Designing an antibody Fv against a Marinobacter HPt domain-containing protein

The target is an HPt domain-containing protein from Marinobacter: MNDKPHLDEEALAELKDVMEEEFDVLIQTYLADSRSRIESLEQALSENNPDIFAKTAHSFKGSSINIGAPRLGQVCFEAEKLGKAGALEQAPAVLEQIYTEFREVQQRLENFG

The starting antibody, numbered sequentially along each chain: VH: QVQLQQSGADLVRPGASVKLSCTASGFHFTVYYMHWVKQRPEQGLEWIGRIDPFNGNTKYAPKFQDKATLTADTSSNTAYLQLSSLTSEDTAVYYCGRNDTLSSWGQGTTLTVSS VL: DIVMTQSQKLMSTSVGDRVSITCKASQIIGIVVAWYQQKPGQSPKPLIYLASNRFTGVPDRFTGSGSGTDFTLTINNVQSDDLADYFCLQFLRPPLTFGAGTKLELK

Folding the sequences together gives this model.
Amino acid sequence: MNDKPHLDEEALAELKDVMEEEFDVLIQTYLADSRSRIESLEQALSENNPDIFAKTAHSFKGSSINIGAPRLGQVCFEAEKLGKAGALEQAPAVLEQIYTEFREVQQRLENFG
Amino acid sequence: QVQLQQSGADLVRPGASVKLSCTASGFHFTVYYMHWVKQRPEQGLEWIGRIDPFNGNTKYAPKFQDKATLTADTSSNTAYLQLSSLTSEDTAVYYCGRNDTLSSWGQGTTLTVSS
Amino acid sequence: DIVMTQSQKLMSTSVGDRVSITCKASQIIGIVVAWYQQKPGQSPKPLIYLASNRFTGVPDRFTGSGSGTDFTLTINNVQSDDLADYFCLQFLRPPLTFGAGTKLELK
Repeated sequence: MNDKPHLDEEALAELKDVMEEEFDVLIQTYLADSRSRIESLEQALSENNPDIFAKTAHSFKGSSINIGAPRLGQVCFEAEKLGKAGALEQAPAVLEQIYTEFREVQQRLENFG
Repeated sequence: QVQLQQSGADLVRPGASVKLSCTASGFHFTVYYMHWVKQRPEQGLEWIGRIDPFNGNTKYAPKFQDKATLTADTSSNTAYLQLSSLTSEDTAVYYCGRNDTLSSWGQGTTLTVSS
Repeated sequence: DIVMTQSQKLMSTSVGDRVSITCKASQIIGIVVAWYQQKPGQSPKPLIYLASNRFTGVPDRFTGSGSGTDFTLTINNVQSDDLADYFCLQFLRPPLTFGAGTKLELK
């Protein structure tokens, strides 16, 4: 069982109180970046480009950890490892995990408050 | 290869309804919001709304709330825009777009509402 | 609603020039803006997202900048193929809203 939360809501609630209107900008920026990174991962897989796959997964991992999404960060780390190993035949399974976890994170972020 | 293939041009009478389609290929259909945009020469680009194909959730611009209905069919990877009670104001080109960044656009569907 | 204003409706230029097209948001939107190019009879072509990131396949001569409320699309070394309408979009919150567009034409 994975014992990490989907989203660190306590940390985000504190940040929202401090940032006020800018919090919404932070959240929408993260979501837009994340959807674009998912597009890049799909493209890198279709082009059989492990370097771009790994670099994209690496940056997605970092932004997910920063927004308080540790499960998504972990799945992105697994994707990064596959790209570094050139093992993209396993990438479809990890990409499905990214889709599933991103949906959980997106729903929680959009409903946060 | 990401593609959004829209249904062909349509000529309809006022008061009717029409259902425009946008069929997606080359990406995981349920991952991204699908958007619809109306374009008229004098009115520019107007956002109609978006749908989450995973669960069917929608959001509409207020001026389209009673005009437009968005649906999606995940078995055919197709998003739909239904427009009701058509008037001459509905004559436009309609685009579908992928994701909030509108990173991919369909080719557009010309709708003509003629009395 | 967030209003996106493109104060320049028409800009005349020459091949090789540098052109800056501006867009102003009625509210702070951070960097949550995109830019599109449209030629007559064609669908919009994506250029820039999140103020400064080029979409795949977009030439380096297109750059985006700005944050907050003031945004700029810059075209360096304008080519004849760049003559088109240019639109900004805010996508911070629904309803998503477009600028009215800036037409770029040859002198």

All structures and changes in binding are predictions, not measurements.

1. The first candidate changes D to E at heavy-chain position 100 in CDR-H3, where aspartate forms a salt bridge with target R35. With this edit, the binder is predicted to bind more tightly. Glutamate keeps the bridge and also packs against target A32 and R35, probably thanks to its extra methylene, although light-chain Y49 loses contact with target S36. This becomes the best design so far.

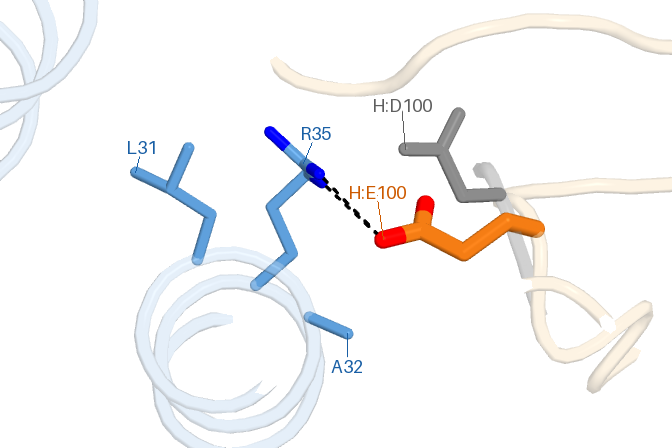
Heavy-chain D (gray) to E (orange) at position 100, with target L31, A32 and R35 in blue. Dashes in these pictures mark polar contacts in a single prediction; the discussion ignores those that don't recur across predictions.

2. Two heavy-chain edits follow: N to E at position 55 in CDR-H2 and R to H at position 98 in CDR-H3. N55 grazes target R103, while R98 lies against target E39 in a salt bridge. When modeled, the complex is greatly destabilized, and both edits are dropped. E55 only brushes target Q107, and H98 hydrogen-bonds to E39. Losing the ion pair may matter, but the edits cannot be separated.

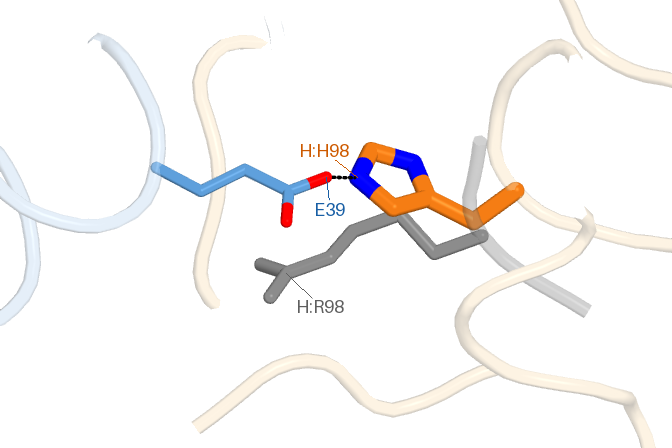
Heavy-chain R to H at position 98, with target E39.

3. This candidate changes T to D at light-chain position 56, a CDR-L2 site that skims target Q43. By prediction, the binder may well bind much as before. Aspartate finds no lasting partner, suggesting that this peripheral site contributes little. Threonine stays.

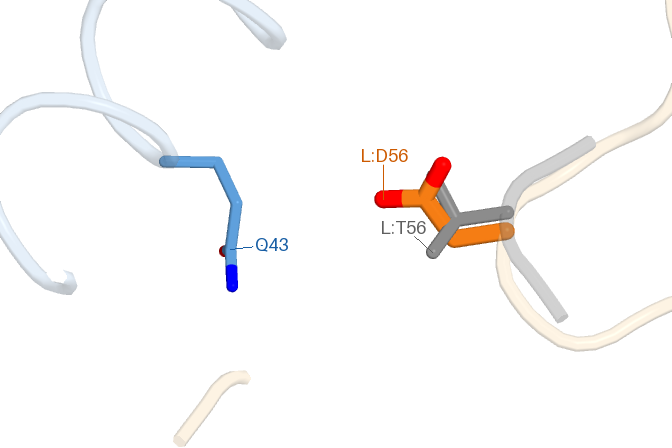
Light-chain T to D at position 56, with target Q43.

4. V to A at heavy-chain position 31 in CDR-H1 accompanies I to P at light-chain position 31 in CDR-L1. The valine rests on target Y99, the isoleucine on target T29. When both edits are introduced, the modeled complex is tighter. Alanine still meets Y99, while proline only grazes target V25 and T29. Heavy-chain Y33 gains a hydrogen bond to target E110, and light-chain Y49 regains target S36. Smaller side chains may let the loops settle better, though neither edit can be credited alone. Both join E100 in the best design so far.

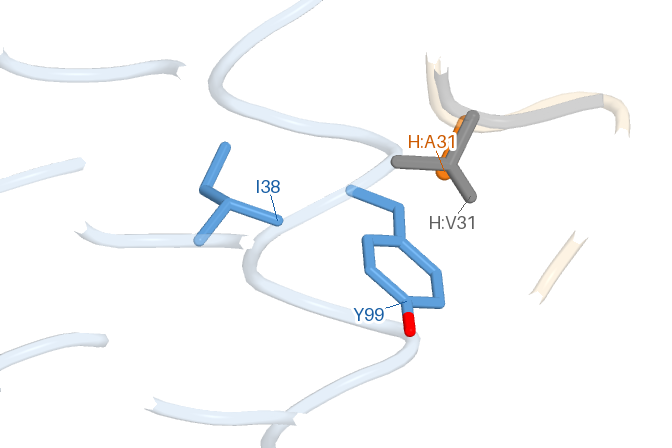
Heavy-chain V to A at position 31, with target I38 and Y99.

5. R to E at heavy-chain position 98 replaces the salt-bridge partner of target E39. Predicted affinity is severely compromised. Glutamate makes no steady contact, plausibly because the two carboxylates repel, and arginine stays.

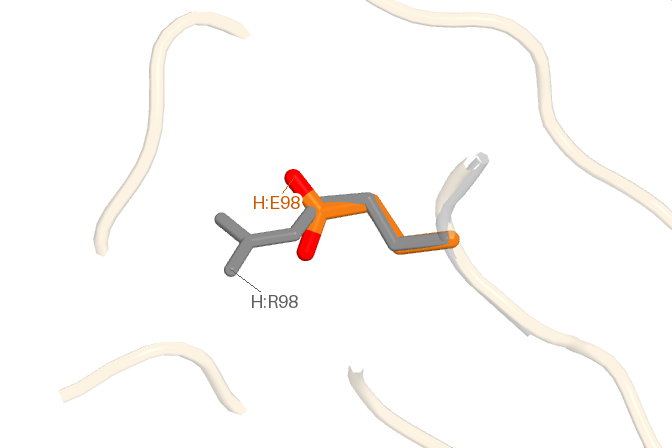
Heavy-chain R to E at position 98, with the old binder overlaid on the new pose.

6. F to W at heavy-chain position 27 in CDR-H1 comes with P to R at light-chain position 31. F27 lightly touches target E42, as P31 does target V25 and T29. In the model, the binder appears to bind far less tightly. Both replacements make similarly faint contacts, but heavy-chain H28 loses its backbone hydrogen bond to target E42, hinting at a disturbed loop. Neither edit is kept.

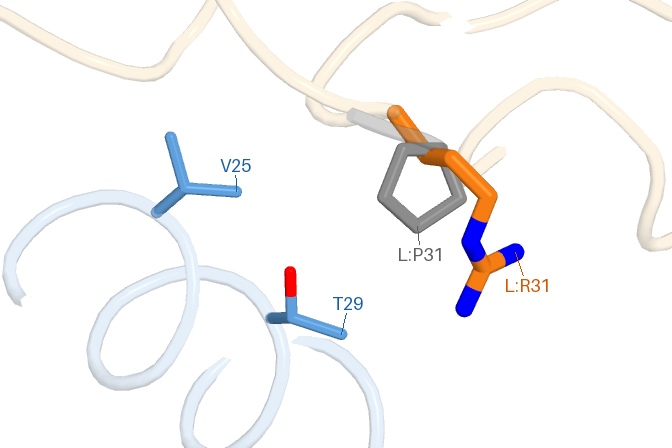
Light-chain P to R at position 31, with target V25 and T29.

7. Next is L to P at light-chain position 50 in CDR-L2, where leucine packs against target T29 and D33. When this is modeled, the complex is destabilized. Proline scarcely reaches D33, so lost packing is the likely cost. Leucine stays.

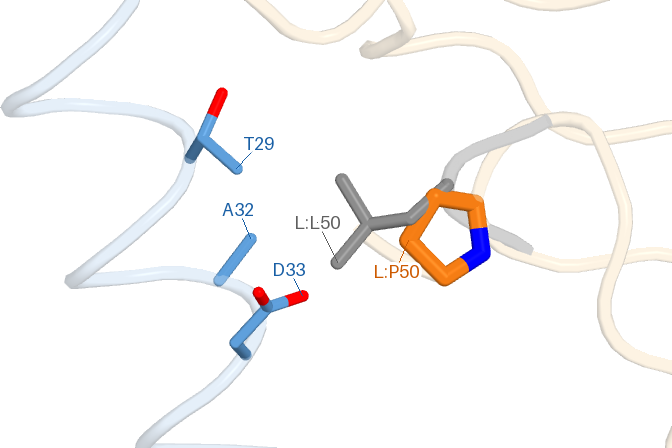
Light-chain L to P at position 50, with target T29, A32 and D33.

8. The heavy chain takes F to L at position 54 in CDR-H2 and N to D at position 99 in CDR-H3. F54 rests on target R103; N99 touches target R35 and hydrogen-bonds to target E39. The binder is expected to bind much less avidly, and both edits are discarded. Leucine still meets R103, but aspartate puts a negative charge beside E39. Repulsion is plausible, although this edit is not isolated.

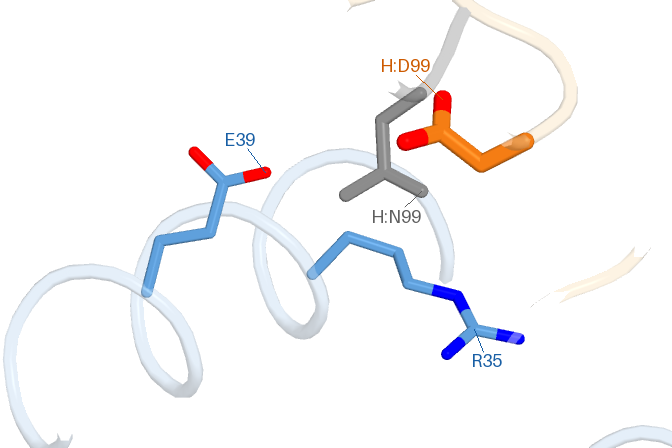
Heavy-chain N to D at position 99, with target R35 and E39.

9. L to M at light-chain position 50 revisits the contact with target T29 and D33. When it is introduced, the predicted complex is weaker. Methionine retains D33 but, like proline, gives up T29. Branched leucine seems to fit this surface better and is retained.

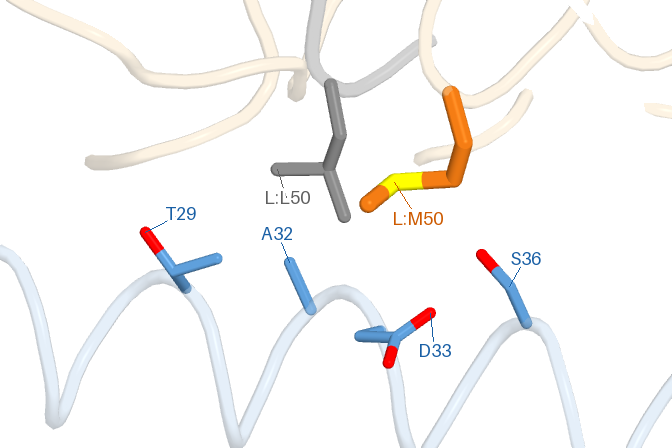
Light-chain L to M at position 50, with target T29, A32, D33 and S36.

10. This candidate combines R to K at position 98 and S to A at position 103 in heavy-chain CDR-H3. Both old residues engage target E39, serine through a hydrogen bond. Predicted affinity is heavily compromised, and neither edit is kept. Lysine preserves the salt bridge, whereas alanine hardly touches E39. The missing hydroxyl, lysine's different geometry, or both could be responsible.

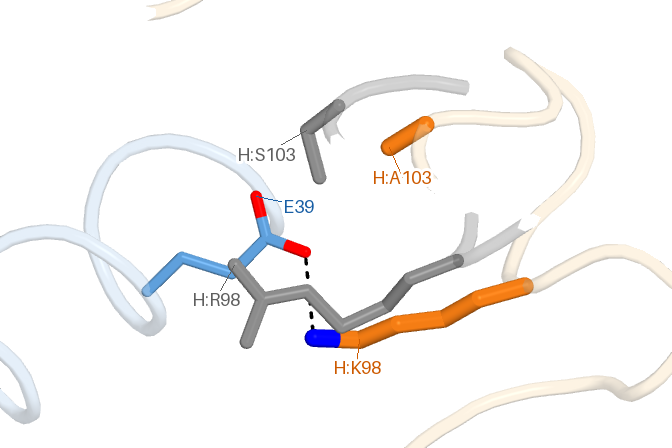
Heavy-chain R to K at position 98 and S to A at position 103, with target E39.

11. F to G at heavy-chain position 27, which grazes target E42, accompanies L to T at light-chain position 50, which covers target T29 and D33. The modeled binder appears to bind less tightly. Glycine still skims E42, and threonine hydrogen-bonds to D33 without leucine's packing. That trade, or a more flexible CDR-H1, may explain the loss. Both edits are dropped.

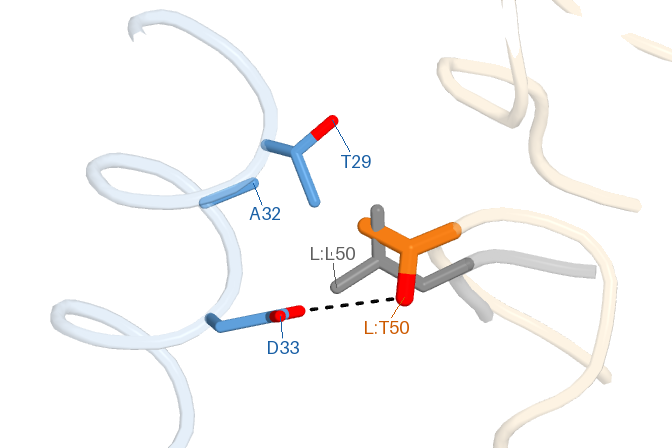
Light-chain L to T at position 50, with target T29, A32 and D33.

12. E to Y at heavy-chain position 100 replaces the glutamate that touches target A32 and pairs with target R35. When modeled, the complex is strongly destabilized. Tyrosine lies against R35 but loses A32 and the salt bridge, suggesting that bulk cannot replace charge here. Glutamate stays.

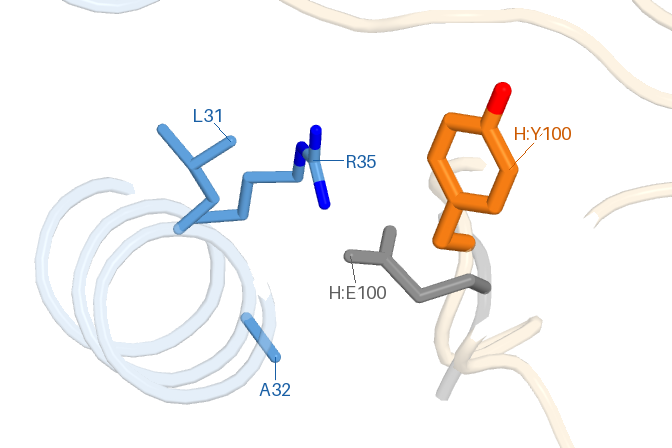
Heavy-chain E to Y at position 100, with target L31, A32 and R35.

13. F to Y at heavy-chain position 27, beside target E42, comes with R to I at light-chain position 93 in CDR-L3, where arginine forms a salt bridge with target D24. By prediction, the binder may well bind far less avidly. Tyrosine only brushes E42, and isoleucine has no lasting contact. The lost bridge may contribute, but either edit could be responsible, and neither is kept.

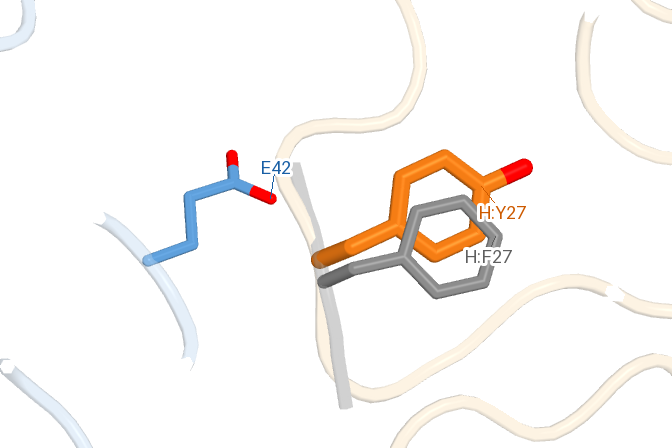
Heavy-chain F to Y at position 27, with target E42.

14. Y to N at heavy-chain position 32 replaces a CDR-H1 tyrosine that packs against target I38, E39 and E42 and hydrogen-bonds to E42. When it is introduced, the predicted complex is little different in strength. Asparagine makes no steady contact, but heavy-chain R98 gains a salt bridge to E42, which may compensate. The best design so far keeps tyrosine.

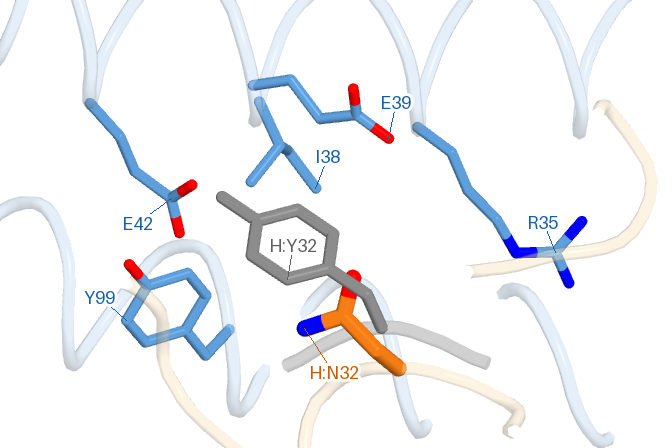
Heavy-chain Y to N at position 32, with target R35, I38, E39, E42 and Y99.

15. The heavy chain takes D to N at position 52 in CDR-H2 and R to K at position 98. The old residues form salt bridges with target R103 and E39, respectively. Predicted affinity is compromised. Lysine again holds E39, while asparagine loses R103 and merely grazes target Q106. The broken ion pair is a likely cost, though lysine may share the blame. Both edits are dropped.

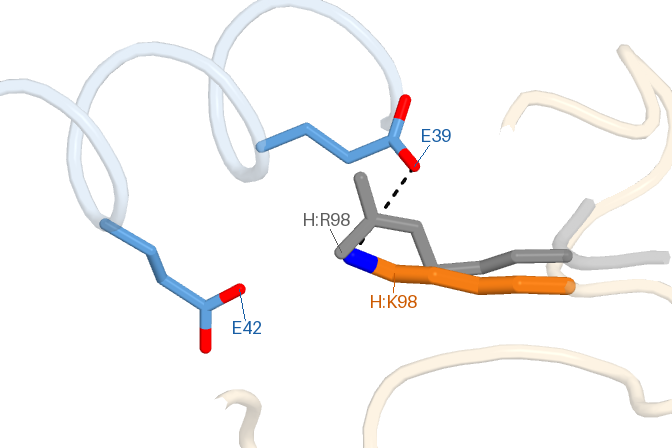
Heavy-chain R to K at position 98, with target E39 and E42.

16. F to Y at heavy-chain position 27, in slight contact with target E42, now comes alone. When modeled, the complex is greatly destabilized, so phenylalanine stays. Tyrosine's own contact remains slight, but heavy-chain H28, Y32 and Y33 lose contacts with target E42, I38 and R35, respectively. The added hydroxyl may reshape CDR-H1. This edit could account for candidate 13, leaving the value of light-chain R93 unresolved.

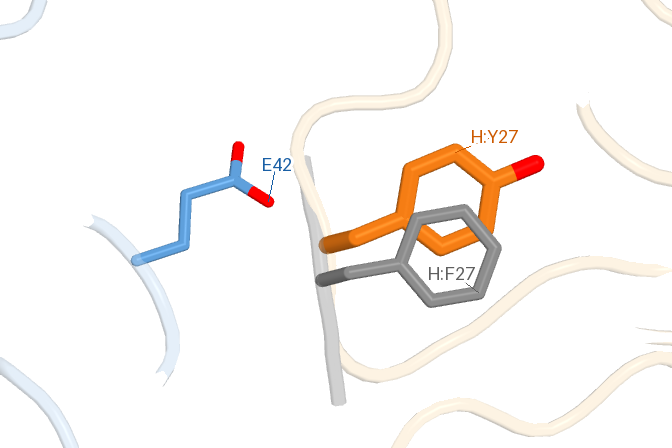
Heavy-chain F to Y at position 27, with target E42.

17. S to D at heavy-chain position 103 replaces the hydroxyl that hydrogen-bonds to target E39. The binder is expected to bind much less avidly. Aspartate brings a like charge close to E39, and several CDR-H1 contacts change. Swapping a hydrogen-bond donor for a repelling group probably explains the result, and serine stays.

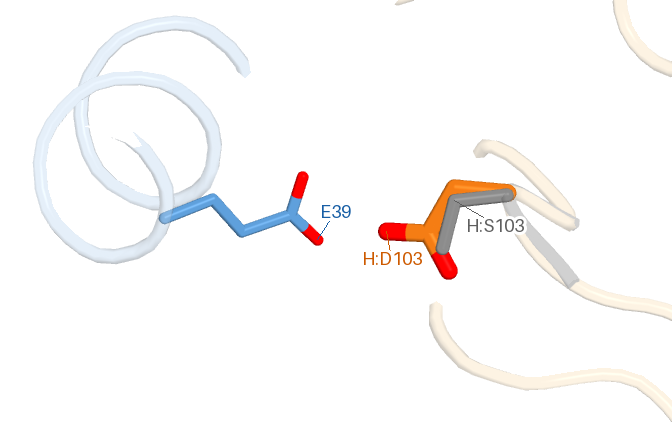
Heavy-chain S to D at position 103, with target E39 and the old binder overlaid on the new pose.

18. The heavy chain takes F to K at position 27, which grazes target E42, and R to N at position 98, which pairs with target E39. When both are introduced, the predicted complex is weaker. Lysine forms a salt bridge with target E96, but asparagine has no steady partner, and the binder shifts on the target. The new bridge apparently cannot offset the other changes, and neither edit is kept.

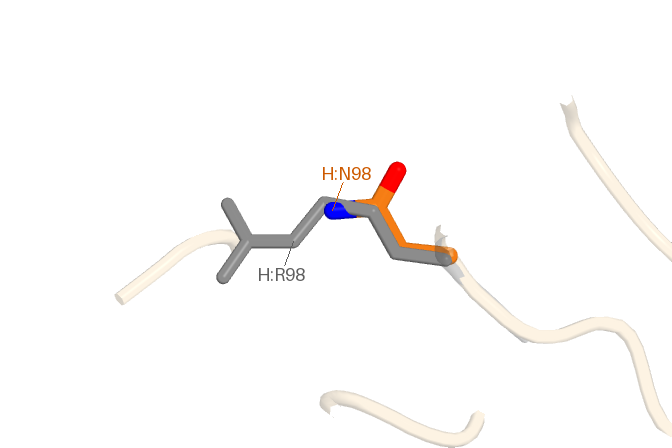
Heavy-chain R to N at position 98, with the old binder overlaid on the new pose.

The best design overall is candidate 4, predicted with a confident interface to bind far better than the start. It carries D to E at heavy-chain position 100, V to A at heavy-chain position 31 and I to P at light-chain position 31: VH: QVQLQQSGADLVRPGASVKLSCTASGFHFTAYYMHWVKQRPEQGLEWIGRIDPFNGNTKYAPKFQDKATLTADTSSNTAYLQLSSLTSEDTAVYYCGRNETLSSWGQGTTLTVSS VL: DIVMTQSQKLMSTSVGDRVSITCKASQIIGPVVAWYQQKPGQSPKPLIYLASNRFTGVPDRFTGSGSGTDFTLTINNVQSDDLADYFCLQFLRPPLTFGAGTKLELK

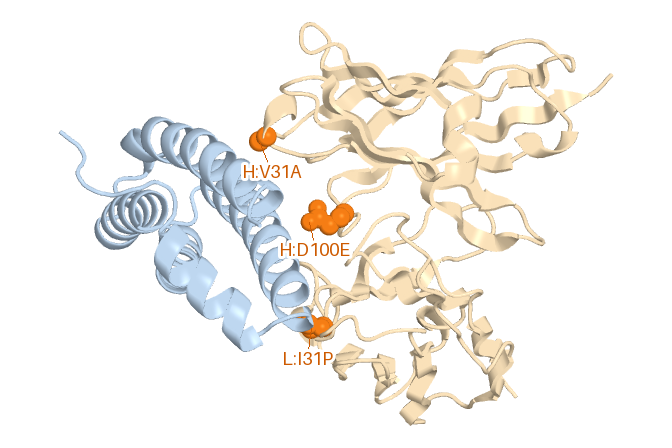
The final complex, with the target pale blue, the binder pale orange and the changed side chains as orange spheres.

The predictions favor a binder that complements the charges along the target's helices. In the heavy chain, position 100 does best with glutamate, which pairs with target R35 and reaches A32. Target E39 favors heavy-chain R98 together with the neutral hydrogen-bond donors N99 and S103, and paired edits tentatively support heavy-chain D52 opposite target R103.

Shape matters too. The models favor leucine at light-chain position 50, against target T29 and D33, and phenylalanine at heavy-chain position 27 despite its slight contact. Heavy-chain A31 and light-chain P31 are favored as a pair, while heavy-chain position 32 and light-chain position 56 each tolerate the one edit tried. The predictions argue against placing acids beside target E39, giving up the salt bridge to target R35, or treating an edit as harmless because the residue hardly touches the target.